Mutations in a nanobody modelled against a Nocardioides pyridoxamine 5'-phosphate oxidase family protein

The target is a pyridoxamine 5'-phosphate oxidase family protein from an unclassified Nocardioides.

Target sequence: MSDTGRLVDIDATESWALVGQQSVCRIAWTSGDGPVVIPVNHVVHDGALWVRTTAYSKMVREVDDVRVAVLVDDLDRTTHLGWSVQLRGIAQVHYHAEEVPEPVRALQTWAPGTRALWVELQPDQVTGRRLVADG

Starting nanobody, numbered sequentially along the chain: QVQLVESGGGLVQAGGSLRLSCAASGFTYDVWRMEWYRQAPGKEREGVARIRTSGHGTRYADSVKGRFTISRDNAKNTVYLQMNSLKPEDTAVYYCNVIAFDASDGYDSYWGQGTQVTVSA

This is the structural model for those sequences.
């Protein structure tokens, strides 16, 4: 078969740069009823991935101090070339705004009666992969 | 009315031990997380240890790992902080914090008045 692509590893520095260029990731964790994966907005700050969510989301109750996986990717739907980065580690929910860095907090959505919470992931594993064309 | 009552602070020599207690009452919602914070003079308040209602998900500040142990008695709505091998650097006011979820308004954060821990050299 003609291979249309080749997988190449991406080092941690480039992986973080790519993750920071995107605003949506997919976060996965083990729920009582099996694995769960949802899309969420994220930002990168000082070697950590930050996810904004709401206080009543299933994610907040299930990921606090639990190992999670996050996938960020950018794959072309036609060529299937692009990259993906997986981040794994223990997530932490922040209930006190002063614990969240000011640049991260500044991205809160204004909504009366709605309280945003931040989930922090300082990953212990970062795995980047790029699918590049062979020619 | 929500009440948090801290106890167990005091003066102790370095290397000694103390056990802090925080009894929570008056909550009409599920108490989700109970935590200890501390604040030394001239410093920002920092998290020390936390525990969720389920008893899973304990977390410790790096500076206290291996020396402090958080535990909870759900029947009494009480959280404990066993502090061993105390150092002068542990001198601070220790605050109990409770996170409780309600059905419609999100969560609320409640703070106790604090209990002083002083560790002499």
């Amino acid at each position: 078969m003609s291979d249309t692509g080749r997988l190449v590893d991406i080092d941690a520095t480039e992986s973080w740069a790519l993750v920071g260029q995107q605003s949506v990731c997919r976060i996965a964790w083990t729920s009582g009823d099996g694995p769960v994966v949802i899309p969420v907005n994220h930002v990168v700050h000082d070697g950590a991935l930050w996810v904004r969510t709401t206080a009543y989301s299933k994610m907040v109750r299930e990921v606090d101090d639990v190992r999670v996986a996050v996938l960020v990717d950018d794959l072309d739907r036609t060529t299937h070339l692009g990259w993906s980065v997986q981040l794994r580690g223990i997530a932490q929910v922040h209930y006190h705004a002063e614990e969240v860095p000011e640049p991260v907090r500044a991205l809160q959505t204004w909504a009366p009666g709605t309280r945003a919470l931040w989930v922090e992931l300082q990953p212990d594993q970062v795995t980047g992969r790029r699918l590049v064309a062979d020619g | 009315q929500v009440q948090l009552v801290e106890s167990g602070g005091g003066l102790v020599q370095a290397g000694g031990s103390l056990r802090l207690s925080c009894a929570a009452s008056g909550f009409t919602y599920d108490v989700w997380r109970m935590e200890w914070y501390r604040q030394a003079p001239g410093k920002e308040r920092e998290g020390v240890a936390r525990i969720r209602t389920s008893g899973h998900g304990t977390r410790y500040a790096d500076s206290v790992k291996g020396r402090f142990t958080i535990s909870r008695d759900n029947a009494k709505n009480t959280v404990y902080l066993q502090m061993n091998s105390l150092k002068p650097e542990d001198t601070a006011v220790y605050y109990c914090n409770v996170i409780a979820f309600d059905a419609s308004d999100g969560y609320d954060s409640y703070w106790g008045q604090g209990t002083q821990v002083t560790v002499s050299a």

All structures and binding effects described here are computed predictions, not measurements.

(1) With tryptophan in place of the binder's Phe101, in CDR3, predicted binding is about the same as for the starting design, which serves as the reference. Phenylalanine packs against the target's helical Arg61, and the larger indole also reaches neighbouring Val60. The extra bulk appears to fit without adding much, and the mutation is not kept.

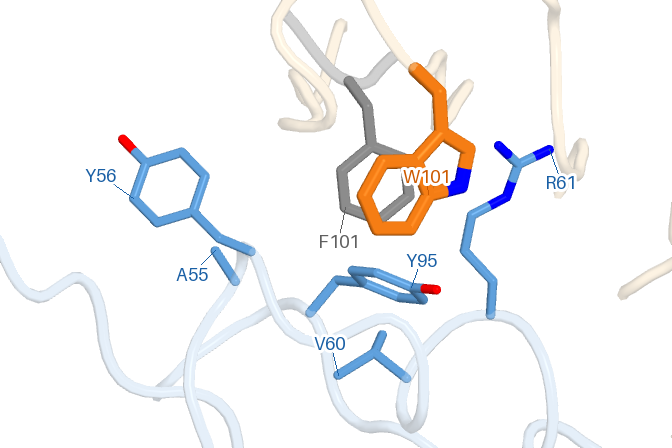
Tryptophan in place of binder Phe101 near target Val60 and Arg61, with the old side chain gray, the new one orange and target residues blue. The close-ups each come from a single predicted structure, whose polar contacts are dashed; the text follows the consensus of the predictions, so the two can differ.

(2) Tyrosine in place of Arg52, in the binder's CDR2, makes the modelled interaction stronger. Although target Asp64 and Asp65 are acidic, the arginine forms no salt bridge with them, instead lying against Asp64 and hydrogen-bonding to its backbone. Tyrosine hydrogen-bonds to Asp64 and packs against both aspartates, so a ring with a polar tip seems to suit this site better than a flexible cation. Nearby, binder Arg50 exchanges its salt bridge with target Asp65 for a hydrogen bond to Gln92. This mutant becomes the reference.

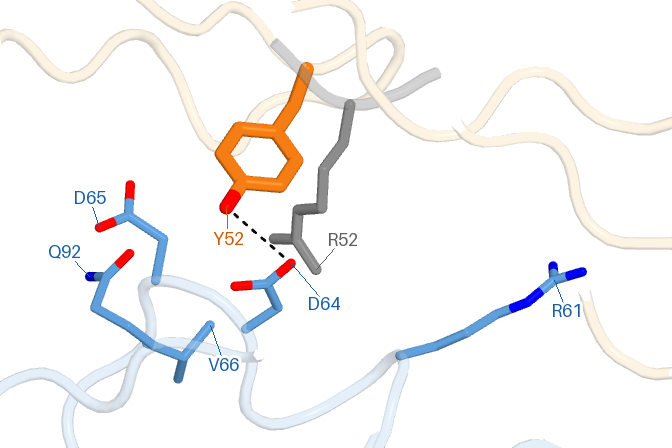
Tyrosine in place of binder Arg52, with target Asp64, Asp65 and Gln92.

(3) The next mutant has glutamate in place of binder Asp30, in CDR1, and arginine in place of Tyr52, and the modelled interface deteriorates. Either acid at position 30 forms a salt bridge with target Arg61. Arg52 bonds to the backbone of target Asp64 and no longer packs on that residue, while binder Glu35 comes close to the like-charged target Glu99. Reversal of the preceding gain is the likely cause, although the mutations are not separated here. Neither is retained.

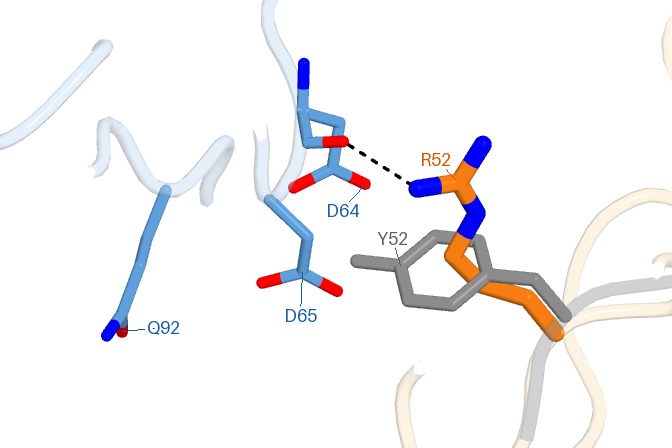
Arginine in place of binder Tyr52, with target Asp64 and Asp65.

(4) Tyrosine in place of Phe101 and serine in place of Asp105, both in the binder's CDR3, give stronger predicted binding. In the reference, Phe101 rests on target Val60, Arg61 and Tyr95, whereas Tyr101 lies against target Tyr56. Asp105 only grazes Tyr56, but Ser105 makes a hydrogen bond through its backbone to target Arg115. Binder Tyr107 also gains packing on target Val60 and a main-chain hydrogen bond with Ala55. The loop may be better seated overall, an effect that cannot be assigned to either mutation alone. Both enter the reference.

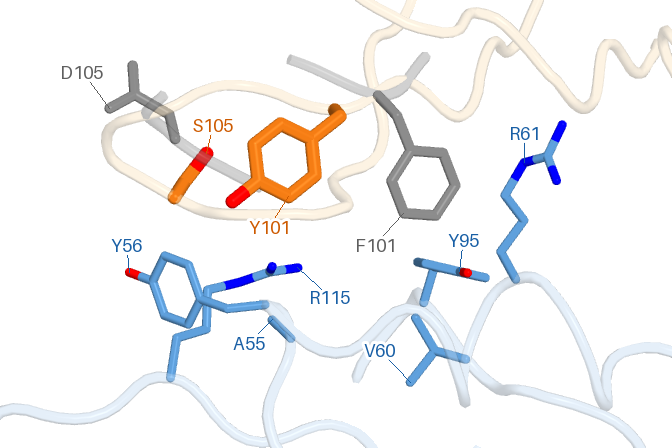
Tyrosine in place of binder Phe101 and serine in place of Asp105, with target Tyr56, Val60, Arg61 and Arg115.

(5) The modelled interaction is essentially unchanged by glutamate in place of Gly106 and phenylalanine in place of Tyr107 in the binder's CDR3. Position 106 hardly meets the target with either residue. The ring at 107 stays on target Tyr95 but trades Val60 and Arg61 for Ala55, Arg115 and Leu117, and the main-chain bond with Ala55 is lost. These arrangements may be roughly equivalent, and the reference stands.

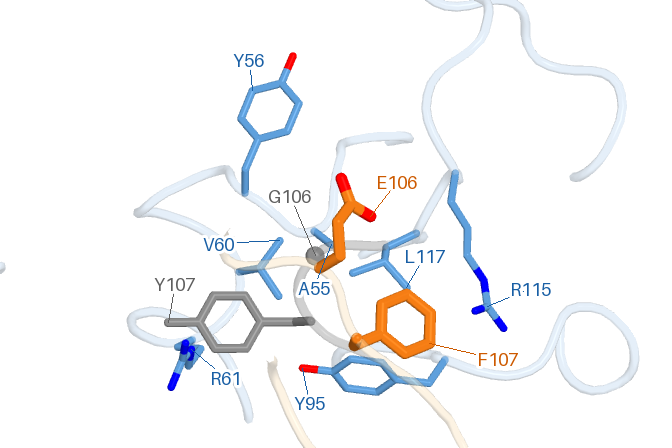
Glutamate in place of binder Gly106 and phenylalanine in place of Tyr107, with target Ala55, Tyr95, Arg115 and Leu117.

(6) Glutamate in place of binder Asp30, now on its own, leaves predicted binding much as it was. The longer acid keeps the salt bridge to target Arg61 but gives up the aspartate's packing against it. Either length seems acceptable, which points further to Arg52 as the liability in mutant 3. Asp30 is retained.

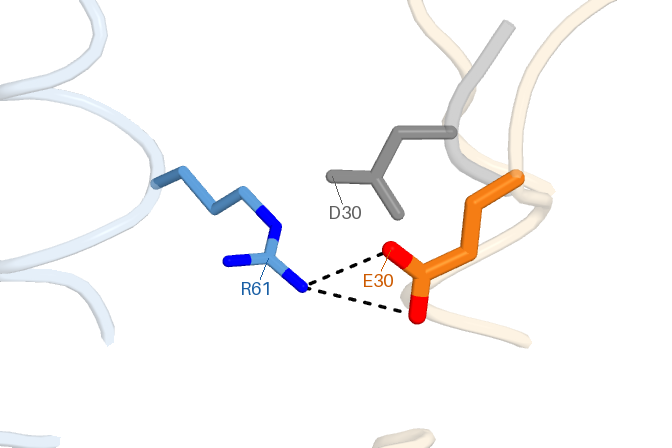
Glutamate in place of binder Asp30, with target Arg61.

(7) With aspartate in place of Ser54 in the binder's CDR2 and phenylalanine in place of Tyr107, the modelled interface improves. Neither residue at 54 makes a lasting contact with the target. Phe107 reproduces the tyrosine's packing on target Val60, Arg61 and Tyr95 and its backbone bonds to Ala55 and Arg115, so the hydroxyl appears dispensable. Elsewhere, binder Trp32 gains hydrogen bonds to target Asp64 and Tyr95, while binder Arg33 loses its salt bridge to Asp64. Contacts at the mutated positions do not explain the gain, which may be indirect. The pair is carried forward as the new reference.

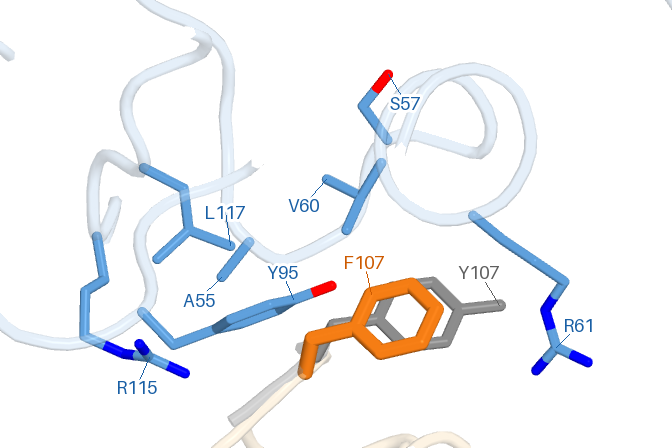
Phenylalanine in place of binder Tyr107, with target Ala55, Val60, Arg61, Tyr95 and Arg115.

(8) Predicted binding is weaker with tryptophan in place of binder Phe107. The indole keeps the contacts with target Val60 and Arg61 and adds a hydrogen bond to the backbone of Ser57, but it no longer packs on Tyr95. The bulkier ring probably fits this site less well than a six-membered one, and Phe107 stays.

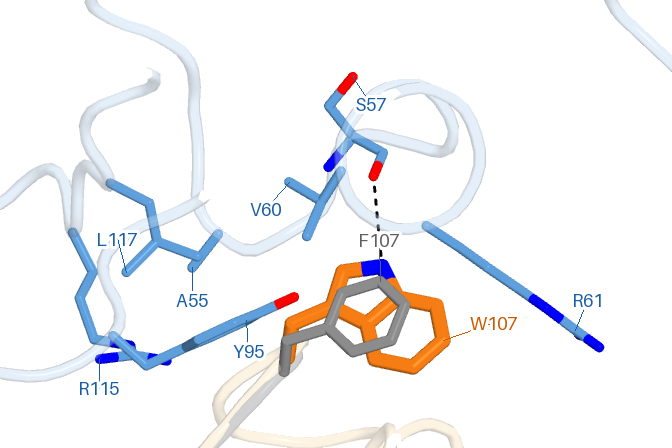
Tryptophan in place of binder Phe107, with target Ser57, Val60, Arg61 and Tyr95.

(9) Lysine in place of Arg50 and phenylalanine in place of Tyr52, both in the binder's CDR2, make the modelled interaction much weaker. Lys50 forms a salt bridge with target Asp65 instead of the arginine's hydrogen bond to Gln92. Phe52, lacking a hydroxyl, loses the bond to target Asp64 and only brushes Asp65. The binder's CDR1 also suffers, as Trp32 loses its hydrogen bonds and Asp30 its salt bridge. The tyrosine hydroxyl may anchor this region, but the lysine could share the blame. Both mutations are dropped.

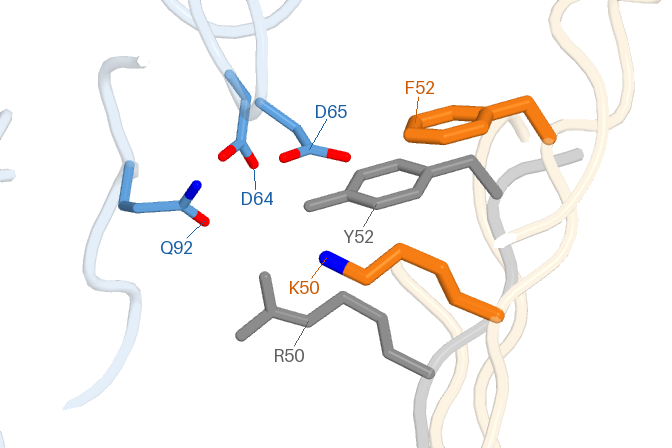
Lysine in place of binder Arg50 and phenylalanine in place of Tyr52, with target Asp64, Asp65 and Gln92.

(10) When the binder carries asparagine in place of Tyr52 and tyrosine in place of Asp108, in CDR3, the modelled interface deteriorates sharply. Asparagine is polar but apparently too short to reach target Asp64, and it scarcely meets Asp65. Tyr108 packs on target Arg115 but cannot supply the aspartate's salt bridge. Either loss could matter, and new salt bridges from binder Arg33 to both target aspartates do not compensate. The reference is unchanged.

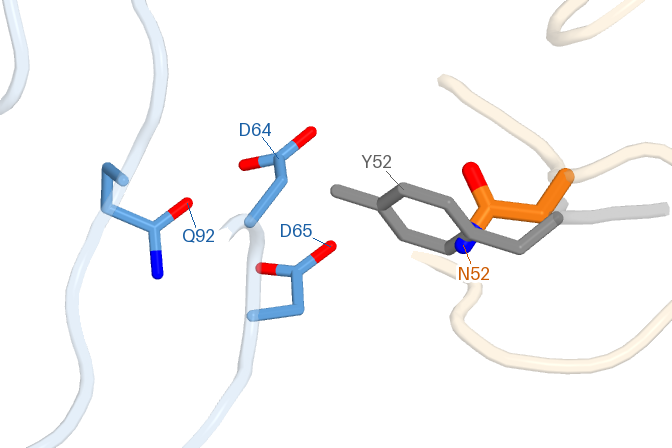
Asparagine in place of binder Tyr52, with target Asp64 and Asp65.

(11) Phenylalanine in place of binder Tyr101, together with methionine in place of Ser105, has little effect on predicted binding. Phe101 leaves target Tyr56 and returns to Val60, Arg61 and Tyr95, while binder Phe107 withdraws from Val60 and Arg61. The backbone at 105 now bonds to target Tyr56 rather than Arg115. The two rings seem able to take turns covering the same helical patch. This mutant is not adopted.

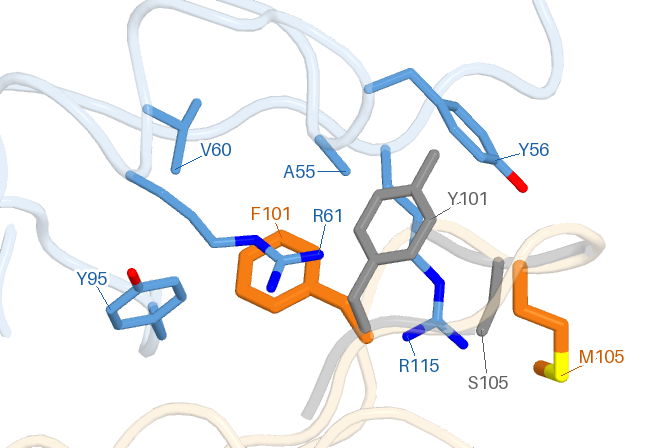
Phenylalanine in place of binder Tyr101 and methionine in place of Ser105, with target Tyr56, Val60, Arg61 and Tyr95.

(12) Asparagine in place of Ile99, in the binder's CDR3, with methionine in place of Ser105, gives far weaker predicted binding. Asn99 still touches target Tyr95, but presents a polar amide where the ring had a hydrophobic partner. Met105 loses the serine's backbone bond to target Arg115 and only skims Tyr56, and binder Ser109 loses its hydrogen bond to target His96. Because methionine is tolerated in mutant 11, asparagine is the more likely cause, though that mutant also differs at 101. Neither mutation is kept.

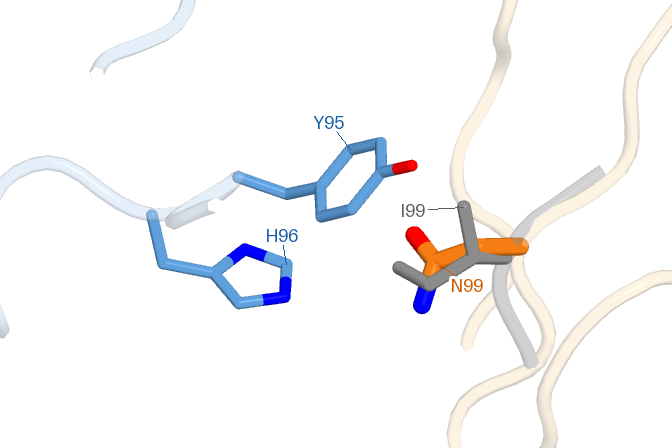
Asparagine in place of binder Ile99, with target Tyr95 and His96.

(13) The modelled interaction gets much weaker with arginine in place of binder Tyr52 and tyrosine in place of Phe107. Arg52 bonds to the backbone of target Arg61 and Asp64 but lacks the ring's packing on the aspartates. Tyr107 keeps its backbone bonds and loses contact with target Tyr95, and binder Trp32 loses its hydrogen bonds. The result agrees with the earlier preference for Tyr52, although position 107 may contribute. The reference stands.

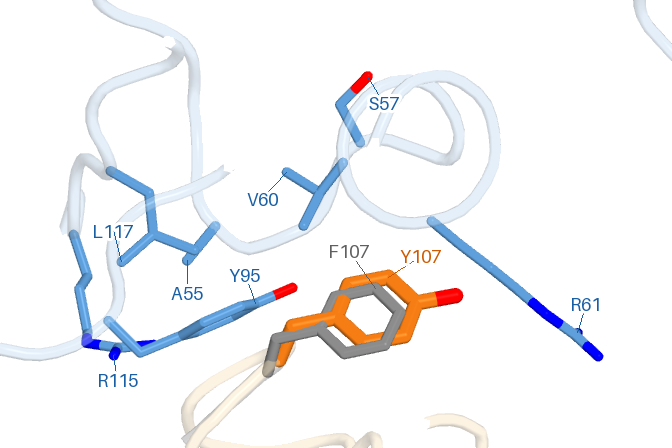
Tyrosine in place of binder Phe107, with target Val60, Arg61 and Tyr95.

(14) Glycine in place of binder Asn97, at the base of CDR3, causes a large drop in predicted binding. In the reference the asparagine only grazes target His96, and glycine makes no persistent contact, so direct contacts cannot account for the size of the effect. Added flexibility may unsettle the loops, since binder Phe107 leaves target Tyr95, Trp32 loses its bond to Asp64, and Asp30 its salt bridge to Arg61. Asn97 is retained.

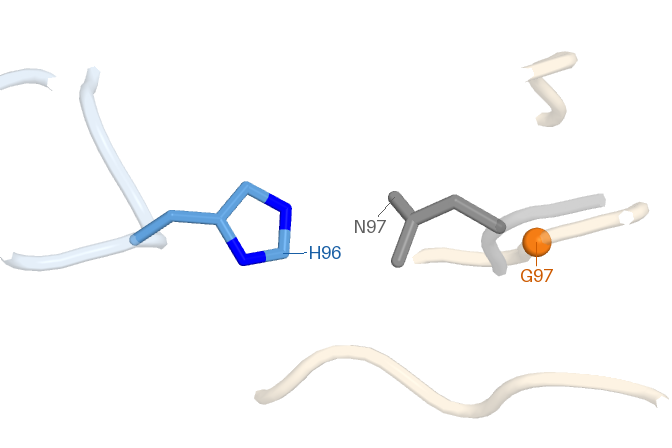
Glycine in place of binder Asn97, with target His96.

(15) With valine in place of binder Ile99 and alanine in place of Phe107, the modelled interface deteriorates. Valine still packs on target Tyr95. Alanine preserves the backbone bonds to target Ala55 and Arg115 but forfeits the ring's packing on Val60, Arg61 and Tyr95, and binder Trp32 again loses its hydrogen bonds. The missing ring is a plausible cause, though valine is not tested alone. Both mutations are discarded.

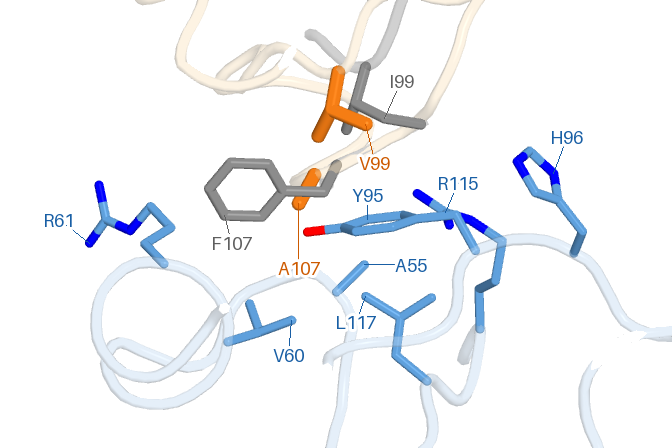
Valine in place of binder Ile99 and alanine in place of Phe107, with target Val60, Arg61 and Tyr95.

The best design overall is mutant 7, which differs from the starting nanobody by Tyr52, Asp54, Tyr101, Ser105 and Phe107. Its predicted binding is far stronger than at the start, and its interface is modelled with confidence.

Final sequence: QVQLVESGGGLVQAGGSLRLSCAASGFTYDVWRMEWYRQAPGKEREGVARIYTDGHGTRYADSVKGRFTISRDNAKNTVYLQMNSLKPEDTAVYYCNVIAYDASSGFDSYWGQGTQVTVSA

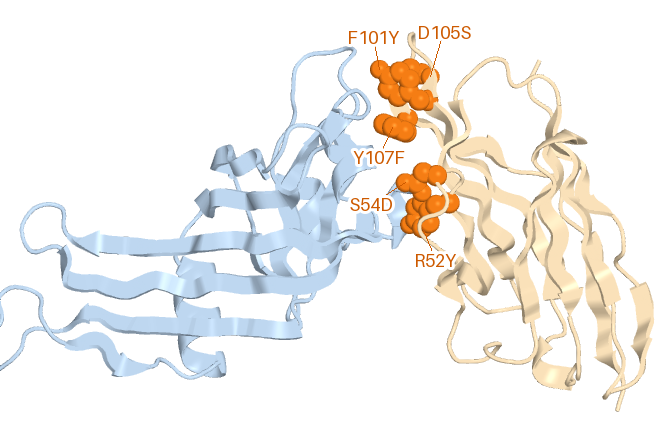
The final complex, with the target pale blue, the binder pale orange and side chains that differ from the start as orange spheres.

Against this target, the predictions favor aromatic and hydrophobic cover of its Val60, Arg61 and Tyr95, supplied by phenylalanine at binder position 107, isoleucine at 99 and tryptophan at 32. Binder position 101 accommodates more than one aromatic side chain, and the CDR3 backbone bonds to target Ala55, Tyr56 and Arg115. At target Asp64 and Asp65, the preferred partner is tyrosine at binder position 52, which both packs and hydrogen-bonds, with the binder's Arg59 pairing with Asp65 and its Arg50 bonding to target Gln92. Acids at binder positions 30 and 108 match target Arg61 and Arg115, while binder Tyr37, Ser109 and Trp111 engage target His96.

The models argue against arginine at binder position 52, tryptophan at 107 and glycine at 97. On evidence from paired mutations only, they also disfavor phenylalanine or asparagine at 52, asparagine at 99 and alanine at 107. An added salt bridge is not enough in itself: binder Arg33 regains one with target Asp64 in several mutants with weaker predicted binding, each of which loses the hydrogen bond from binder Trp32 to that same aspartate.